# Shaping a nanobody against a YgjP-like metallopeptidase

A tryptophan on a β-strand, with its backbone and its broad ring both accessible to a partner, is the landmark of this binding site. The target is a YgjP-like metallopeptidase domain-containing protein from Erysipelotrichaceae, and the binder is a nanobody. All structures here are predictions, and every change in binding is computed from them rather than measured.

Target sequence: MEVYINGRLTQVHVERKRIRNMYLRVNPDGSLRISCAKSVSEARIRQFIESKESWIIKAQMRVKNKERVHQEGAESPVIWWLGEKKYVRYVEAARDRIVMEGDIMTFYLKDFSEERITKTFRKYASQQLLIMAEESRGQWDDAVCRKHRLPLPSIHTRYMTSRWGVCKPSEHKITLSIRLIHYPREAFESVLLHEYVHFLVQNHSSAFYAHVYRLMPQYDLWNGYLK

Starting nanobody: QVQLVETGGGLVQAGGSLRLSCAASGNTLSIFTMGWFRQAPGKQRELVAAISLFGDTNYADSVKGRFTISRDNTKGSVYLQMNSLKPEDTAVYYCAASRSVGMPIEYSYWGRGTQVTVSS

Modelled complex:
């Protein structure tokens, strides 16, 4: 049978079963499925559908939107973000920004030039890495800096290709590569600790790694994500 | 669709240099990583170098320190500067492109290749 939903002729698939209640489903293609008792008239089915029209319209929109998002994700560019896939969308907008909603990363941009995409991403990734550094630094501020009567470091980010981080002990400064944003959080944590330990041991001697393994027994596993 | 066109191959003596270029066209907004692969006769195709839109690079151990991959975002071009060339670098070099950045990378688009021959 067929009914009008939102002014559109819509197919209804009727399944007659040994049940007391009437059940309505929306199929992926927007058609309706009714399960009902054998004795229920088409007039009763039509009245039920008409009484649920608002719900049906919302359900049809949800099914259509879910299918579209799934298709877009399968064909979209992908950014690995903290070890997880994020599917990229582009939307033209007056202001450049990124919004993360679940596994969808939306670039709102004035135009889609590669330079603008890169600049916008680097800014967003830098902000997230600095938030993560502030969340995690307290234990290293205590164990490395306060314990040894050293000043607390400033933490910065920079796009660096030759290294994951750098410590400048004389400046009390740690700089982390924006590239860390692509790897699991554990990899980032290992680099943060690595750079803190450089306030105690400036080379990669056995003494350096003694501090690293004491503070982070899982260091080889977590740093290994970067290889 | 995306099309990749390689240029800059040729014959060179050992110790010499070559610069390969790859131009991408079509739906290039779907491309986040580009790379160079090579295949010698009778061998499997191997990754030589890759670069992301954001500047991340990766090199095969056999070419580290000799080869440099670079990207010109204004032209949408990717280059492979090959220095200190050896006879074992002789291969067909393929440009490839991926829709992803970070790891792992799957390459969906391929050029037709350019021959590089290194003579002793």
């Amino acid at each position: 049978m067929e009914v009008y939903i939102n002014g559109r002729l819509t197919q209804v698939h009727v399944e007659r079963k040994r049940i007391r209640n009437m059940y309505l489903r929306v199929n992926p293609d927007g058609s309706l499925r009714i399960s009902c008792a054998k004795s229920v008239s088409e007039a009763r089915i039509r009245q039920f559908i008409e009484s649920k029209e608002s719900w049906i319209i919302k359900a049809q929109m949800r099914v259509k939107n879910k299918e579209r998002v799934h298709q877009e994700g399968a064909e979209s560019p992908v950014i690995w973000w903290l070890g997880e896939k994020k599917y990229v969308r582009y939307v033209e907008a007056a202001r450049d920004r990124i919004v993360m909603e679940g596994d969808i990363m939306t670039f709102y941009l004035k135009d889609f030039s590669e330079e603008r995409i890169t600049k916008t991403f680097r800014k967003y990734a830098s902000q997230q890495l600095l938030i993560m550094a502030e969340e995690s630094r307290g234990q290293w501020d205590d164990a490395v800096c306060r314990k040894h009567r050293l000043p607390l470091p400033s933490i910065h980010t920079r796009y660096m290709t030759s290294r994951w981080g750098v410590c400048k002990p004389s400046e009390h400064k740690i700089t982390l590569s924006i590239r860390l944003i692509h790897y699991p959080r554990e990899a980032f944590e290992s680099v943060l600790l690595h750079e803190y330990v450089h306030f105690l041991v400036q080379n990669h001697s056995s003494a350096f790694y003694a501090h690293v393994y004491r503070l982070m027994p899982q260091y080889d596993l977590w740093n290994g994500y970067l290889k | 669709q995306v099309q990749l066109v390689e240029t800059g191959g040729g014959l060179v003596q050992a110790g010499g240099s070559l610069r390969l270029s790859c131009a991408a066209s079509g739906n290039t907004l779907s491309i986040f990583t580009m790379g160079w692969f090579r295949q010698a006769p009778g061998k499997q195709r191997e990754l030589v170098a890759a670069i992301s839109l954001f500047g991340d690079t990766n090199y095969a151990d056999s070419v580290k320190g000799r080869f440099t991959i670079s990207r010109d975002n204004t032209k949408g071009s990717v280059y492979l500067q090959m220095n200190s060339l050896k006879p074992e670098d002789t291969a067909v070099y393929y440009c490839a492109a991926s829709r992803s950045v970070g790891m792992p990378i799957e390459y969906s688009y391929w050029g037709r290749g350019t021959q590089v021959t290194v003579s002793s």

Residues are numbered sequentially along each chain, not by an antibody scheme. At the start, the binder's CDR3 pairs with the backbone of target Val78 and Trp80. CDR1 covers a largely nonpolar patch around target Pro77 and Ile79, while CDR2 reaches target Phe121, Tyr159 and Arg179. Each design is compared with its parent, the best design so far.

## 1. Leu53→Gly

Leu53 in CDR2 rests against target Glu114, and this edit removes its side chain. The design is predicted to bind far more weakly. No reliable pose emerges, so new contacts cannot be assigned. Lost packing and a more flexible loop are both plausible causes, and leucine stays.

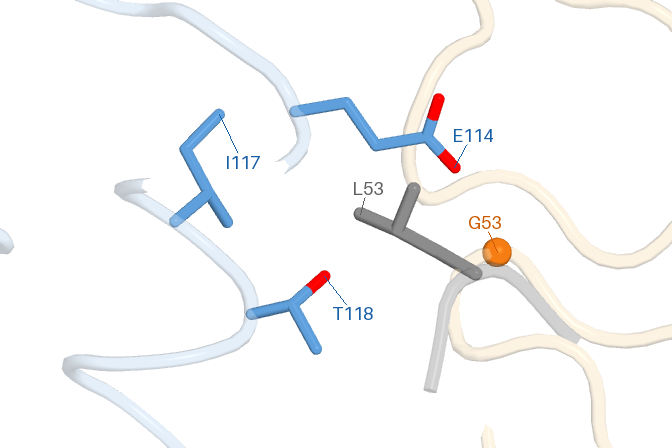
Leu53→Gly, with the old side chain in gray, the new residue in orange and target Glu114, Ile117 and Thr118 in blue. Only one of the repeated predictions is pictured each time, with dashes for its possible hydrogen bonds; a bond that most other predictions lack is treated as absent in the text.

## 2. Gly102→Tyr

Tyrosine adds an aromatic ring at CDR3 Gly102, which only grazes target Trp80 and His182. Much weaker binding is predicted, and the edit is dropped. The complex cannot be modelled with confidence; there may be no room for the ring, or the loop may need glycine's backbone freedom.

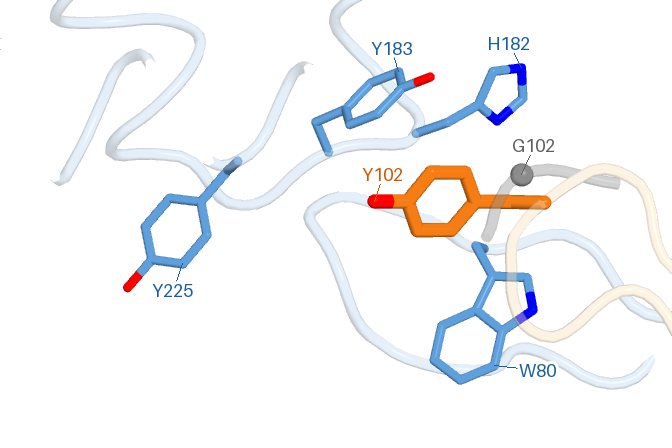
Gly102→Tyr beside target Trp80, His182, Tyr183 and Tyr225.

## 3. Ser30→Leu

In CDR1, Ser30 lies just within reach of target Pro77 and is exchanged for leucine. Predicted binding is essentially unchanged. Leucine does settle against the proline, but this contact appears to be worth little, and serine is retained.

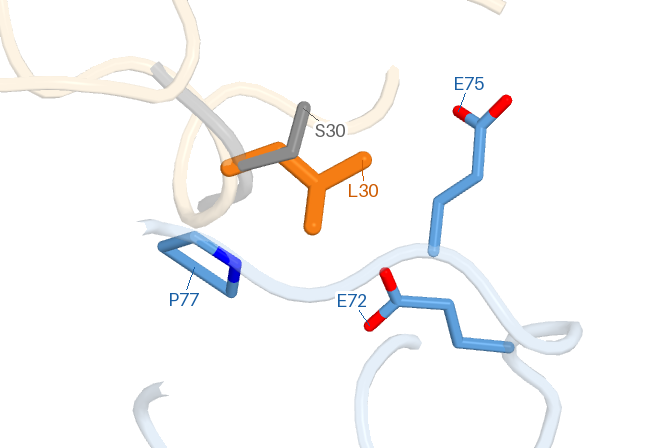
Ser30→Leu near target Glu72, Glu75 and Pro77, with the old binder laid onto the new pose.

## 4. Gly102→His

Histidine places a smaller, more polar ring than tyrosine at binder Gly102, on the fringe of target Trp80 and His182. This design is predicted to bind much more weakly than the parent and is set aside. It too lacks a dependable pose. Two different rings now give the same result, suggesting a need for glycine's small size or flexibility.

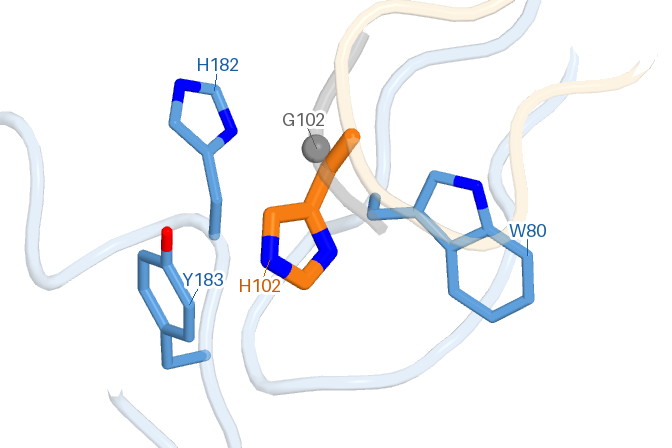
Gly102→His beside target Trp80, His182 and Tyr183.

## 5. Phe32→Ala

Phe32 of CDR1 spans target Pro77, Ile79, Val88 and Tyr90. With its side chain cut to a methyl group, the nanobody is predicted to bind far more weakly.

Alanine reaches only Pro77. Elsewhere, binder Leu29 leaves target Phe112, binder Asp56 loses its salt bridge to target Arg179, and binder Pro104 loses its backbone hydrogen bond to target Trp80. Binder Arg99 gains a bond to the backbone of target Gly73, but underfilling the nonpolar patch probably unsettles the wider interface. The parent stands.

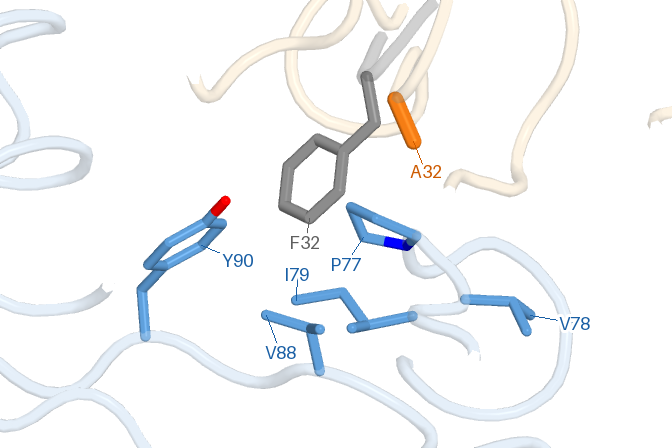
Phe32→Ala with target Pro77, Val78, Ile79, Val88 and Tyr90.

## 6. Phe32→Leu

Leucine puts a branched aliphatic chain where binder Phe32 meets target Pro77, Ile79, Val88 and Tyr90. The design is predicted to bind more tightly and becomes the parent.

Leu32 keeps only the contacts with Pro77 and Ile79. In CDR2, Phe54 now lies against target Tyr159, while Gly55 and Asp56 lose their backbone hydrogen bonds to that tyrosine. The contacts alone do not explain the gain, though leucine may cover the essential part of the patch while fitting more easily than a rigid ring.

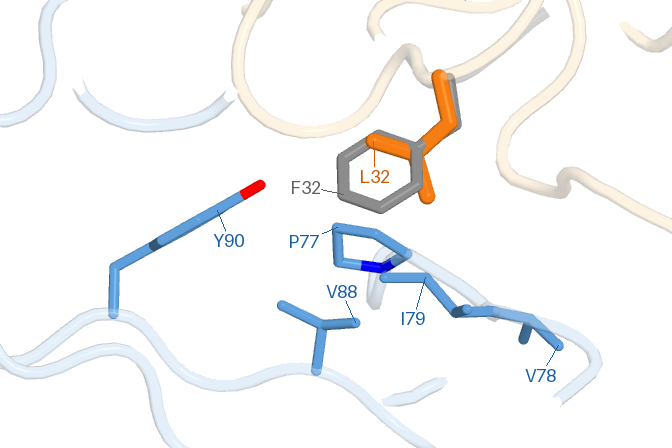
Phe32→Leu with target Pro77, Val78, Ile79, Val88 and Tyr90.

## 7. Val101→Tyr

Val101 in CDR3 forms backbone hydrogen bonds with target Val78 and Trp80, and its side chain meets target Ile79 and His182. With tyrosine here, the design is predicted to bind more weakly, so valine stays. The backbone pairing and the His182 contact survive, but the Ile79 contact goes, and binder Asp56 no longer packs against target Arg179. Compact, β-branched valine probably fits better alongside the target strand.

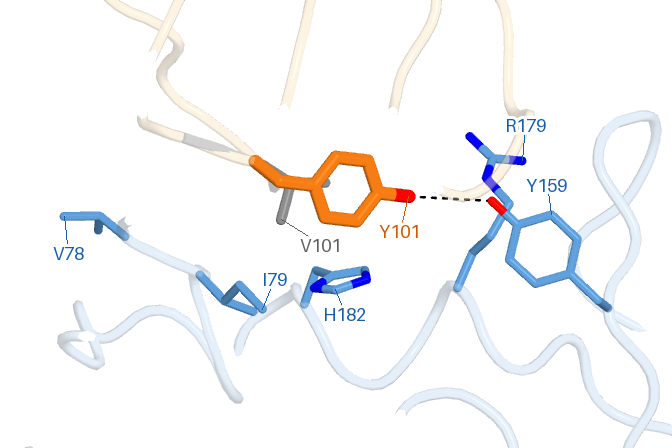
Val101→Tyr among target Val78, Ile79, Tyr159, Arg179 and His182.

## 8. Leu32→Trp

The parent's Leu32, seated on target Pro77 and Ile79, gives way to tryptophan. The prediction is for weaker binding, and leucine is kept.

Tryptophan retains both contacts, adds target Val88 and Phe107, and hydrogen-bonds to target Tyr90, as does the backbone of binder Leu29. However, binder Val101 loses its hold on target Ile79, so the large ring may gain its contacts at the expense of CDR3. Taken together, alanine, leucine, phenylalanine and tryptophan point to a preference for intermediate size.

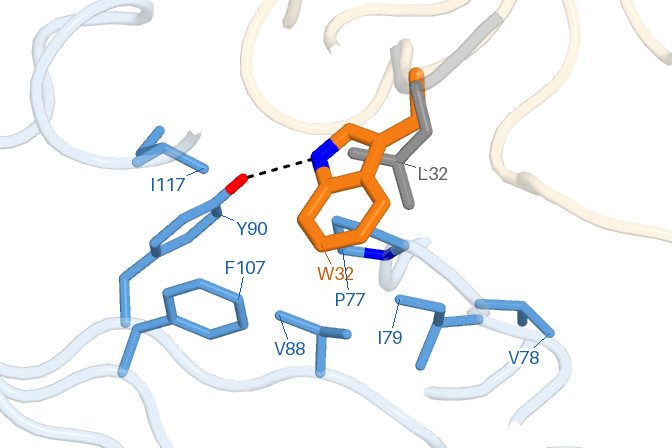
Leu32→Trp with target Pro77, Ile79, Val88, Tyr90 and Phe107.

## 9. Ser30→Arg

Arginine brings a positive charge to binder Ser30, which skims target Glu75 and Pro77. The design is predicted to bind about as tightly as the parent and is not adopted. Arg30 forms a salt bridge with Glu75, and binder Asp56 recovers its backbone hydrogen bond to target Tyr159. The cost of desolvating and ordering arginine may cancel the benefit of the ion pair.

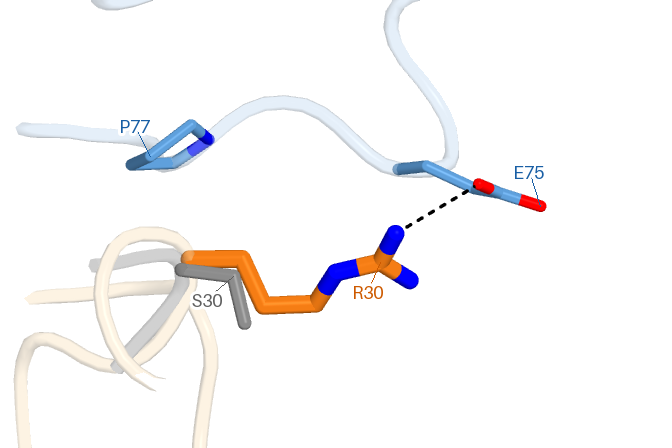
Ser30→Arg beside target Glu75 and Pro77.

## 10. Arg99→Asn

Arg99 in CDR3 hydrogen-bonds to the backbone of target Ala74 and Ser76, leans on Glu75 and pairs backbone to backbone with Val78. Shortening it to asparagine leaves predicted binding about level. Asn99 keeps only the bonds to Ser76 and Val78, while binder Asp56 regains its backbone bond to target Tyr159. Arginine's length and charge therefore seem dispensable, although it remains in the parent.

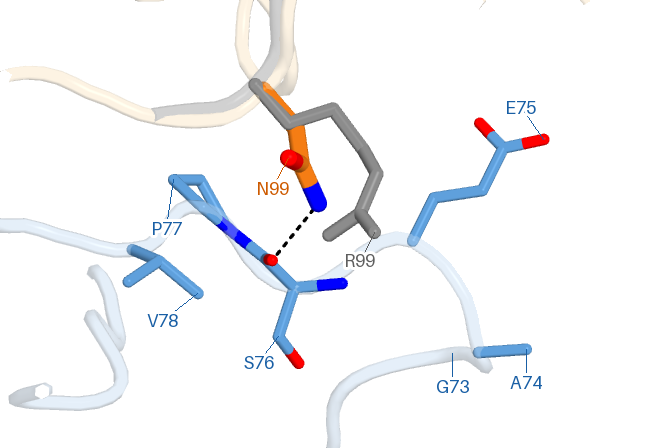
Arg99→Asn along the target segment from Gly73 to Val78.

## 11. Phe54→Met

Methionine replaces CDR2 Phe54, whose ring nestles among target Ile79, Ile117, Thr118, Phe121 and Tyr159, and whose backbone bonds to target Arg122 and Tyr159. Computed binding hardly moves, and phenylalanine stays.

Met54 preserves the backbone bonds but packs only against Phe121. Meanwhile, binder Met103 picks up target Gly83 and Pro184, and the backbone bond from binder Asp56 to target Tyr159 returns. These gains may offset the missing ring.

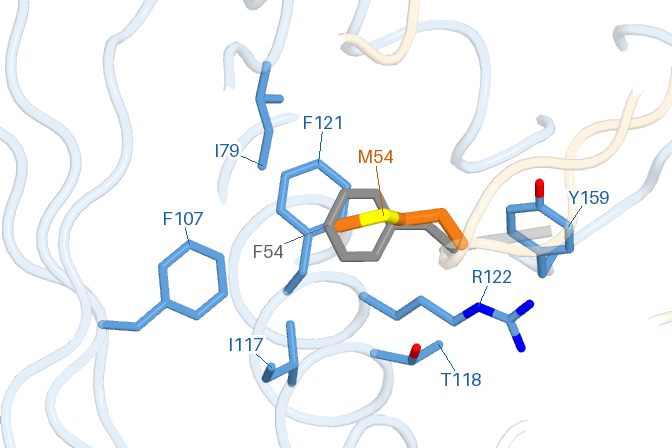
Phe54→Met among target Ile79, Ile117, Thr118, Phe121, Arg122 and Tyr159.

## 12. Gly55→Pro

Proline constrains the CDR2 backbone at Gly55, which makes only glancing contact with target Arg122, Tyr159, Thr161 and Arg179. The design is predicted to bind neither more tightly nor more weakly, leaving the parent in place. Pro55 brushes just Arg122 and Tyr159. The loop apparently accepts the constraint without profiting from it.

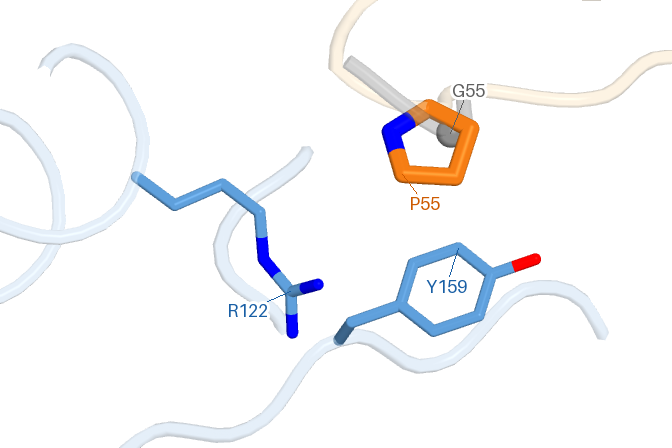
Gly55→Pro near target Arg122 and Tyr159, with the old binder laid onto the new pose.

## 13. Val101→Lys

Lysine introduces a long, charged chain at binder Val101, which pairs with target Val78 and Trp80 and touches Ile79 and His182. The nanobody is predicted to bind far more weakly, and the edit is discarded. Its placement is too uncertain for contacts to be read. Burying a charge here is probably costly and, like tyrosine, lysine lacks valine's compact shape.

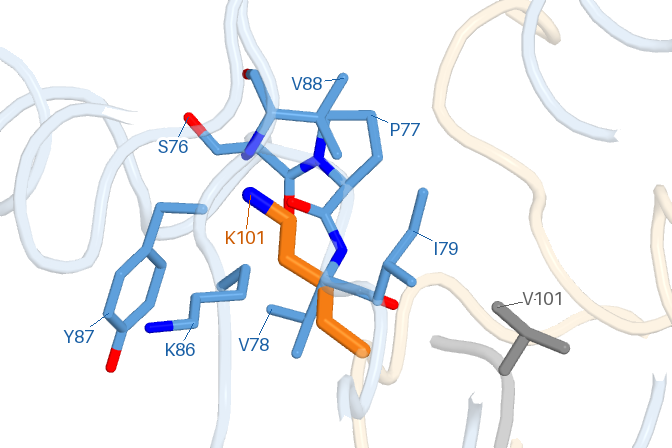
Val101→Lys laid onto the parent's pose, with target Pro77, Val78, Ile79, Lys86 and Val88.

## 14. Leu29→Ile

Leu29 in CDR1 sits against target Tyr90 and Phe112, and isoleucine shifts its branch point. No appreciable change in binding is predicted. Ile29 meets the same aromatic residues, suggesting that either shape serves, and leucine is carried forward.

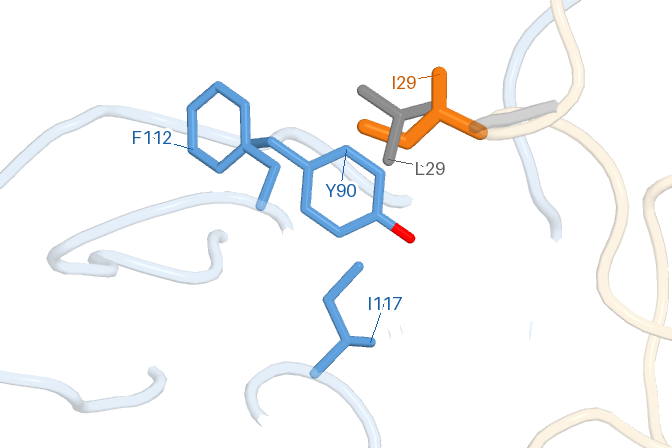
Leu29→Ile with target Tyr90, Phe112 and Ile117.

## 15. Met103→Gly

Met103 in CDR3 lies against target Trp80, and glycine removes its side chain. This design is predicted to bind more tightly, and the edit is kept.

Gly103 scarcely reaches the tryptophan. Binder Ser100 and Val101 also lose their packing against target Val78 and His182, respectively. Binder Asp56 regains its backbone bond to target Tyr159, but that bond also returns in designs with no predicted benefit. The contacts thus leave the gain unexplained; a second consecutive glycine may let CDR3 turn with less strain.

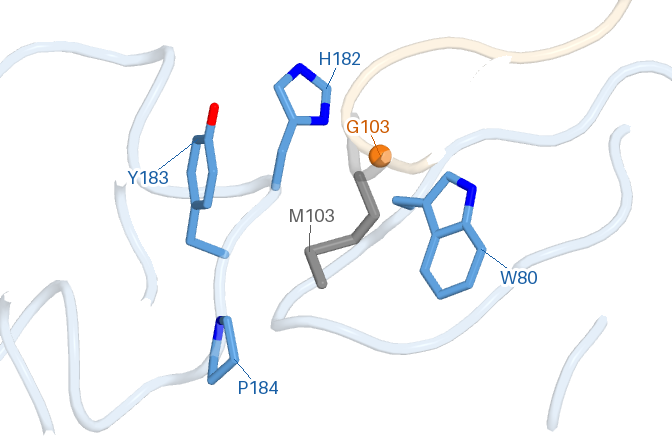
Met103→Gly beside target Trp80, His182, Tyr183 and Pro184.

## The resulting design and the target's preferences

The best design carries Phe32→Leu/Met103→Gly. Its interface is modelled with confidence, and it is predicted to bind far more tightly than the starting nanobody.

Final sequence: QVQLVETGGGLVQAGGSLRLSCAASGNTLSILTMGWFRQAPGKQRELVAAISLFGDTNYADSVKGRFTISRDNTKGSVYLQMNSLKPEDTAVYYCAASRSVGGPIEYSYWGRGTQVTVSS

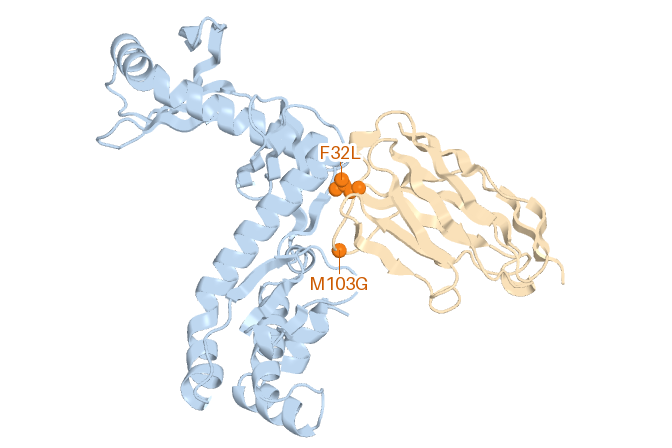
The whole final complex, with the target in pale blue, the binder in pale orange and Phe32→Leu/Met103→Gly marked by orange spheres.

The predictions favor a binder that pairs its CDR3 backbone with target Val78 and Trp80 through positions 99 and 101. Position 99 accepts arginine or asparagine, whereas 101 does best with compact valine. Glycines are preferred at 102 and 103, ahead of binder Pro104, which rests on the tryptophan. In CDR1, a medium-sized hydrophobic residue at 32 covers target Pro77 and Ile79, and either leucine or isoleucine suits position 29.

CDR2 is best left with leucine at 53, against target Glu114 and Ile117, and with phenylalanine or methionine at 54, against target Phe121. Salt bridges join binder Asp56 to target Arg179 and binder Arg71 to target Glu114, although no edit tests them directly.

The predictions argue against rings at binder position 102, tyrosine or lysine at 101, glycine at 53, and very small or very large side chains at 32. Extra contacts from position 30 bring no computed gain. Overall, the modelled site favors side chains of well-matched size over those that simply touch more of the target.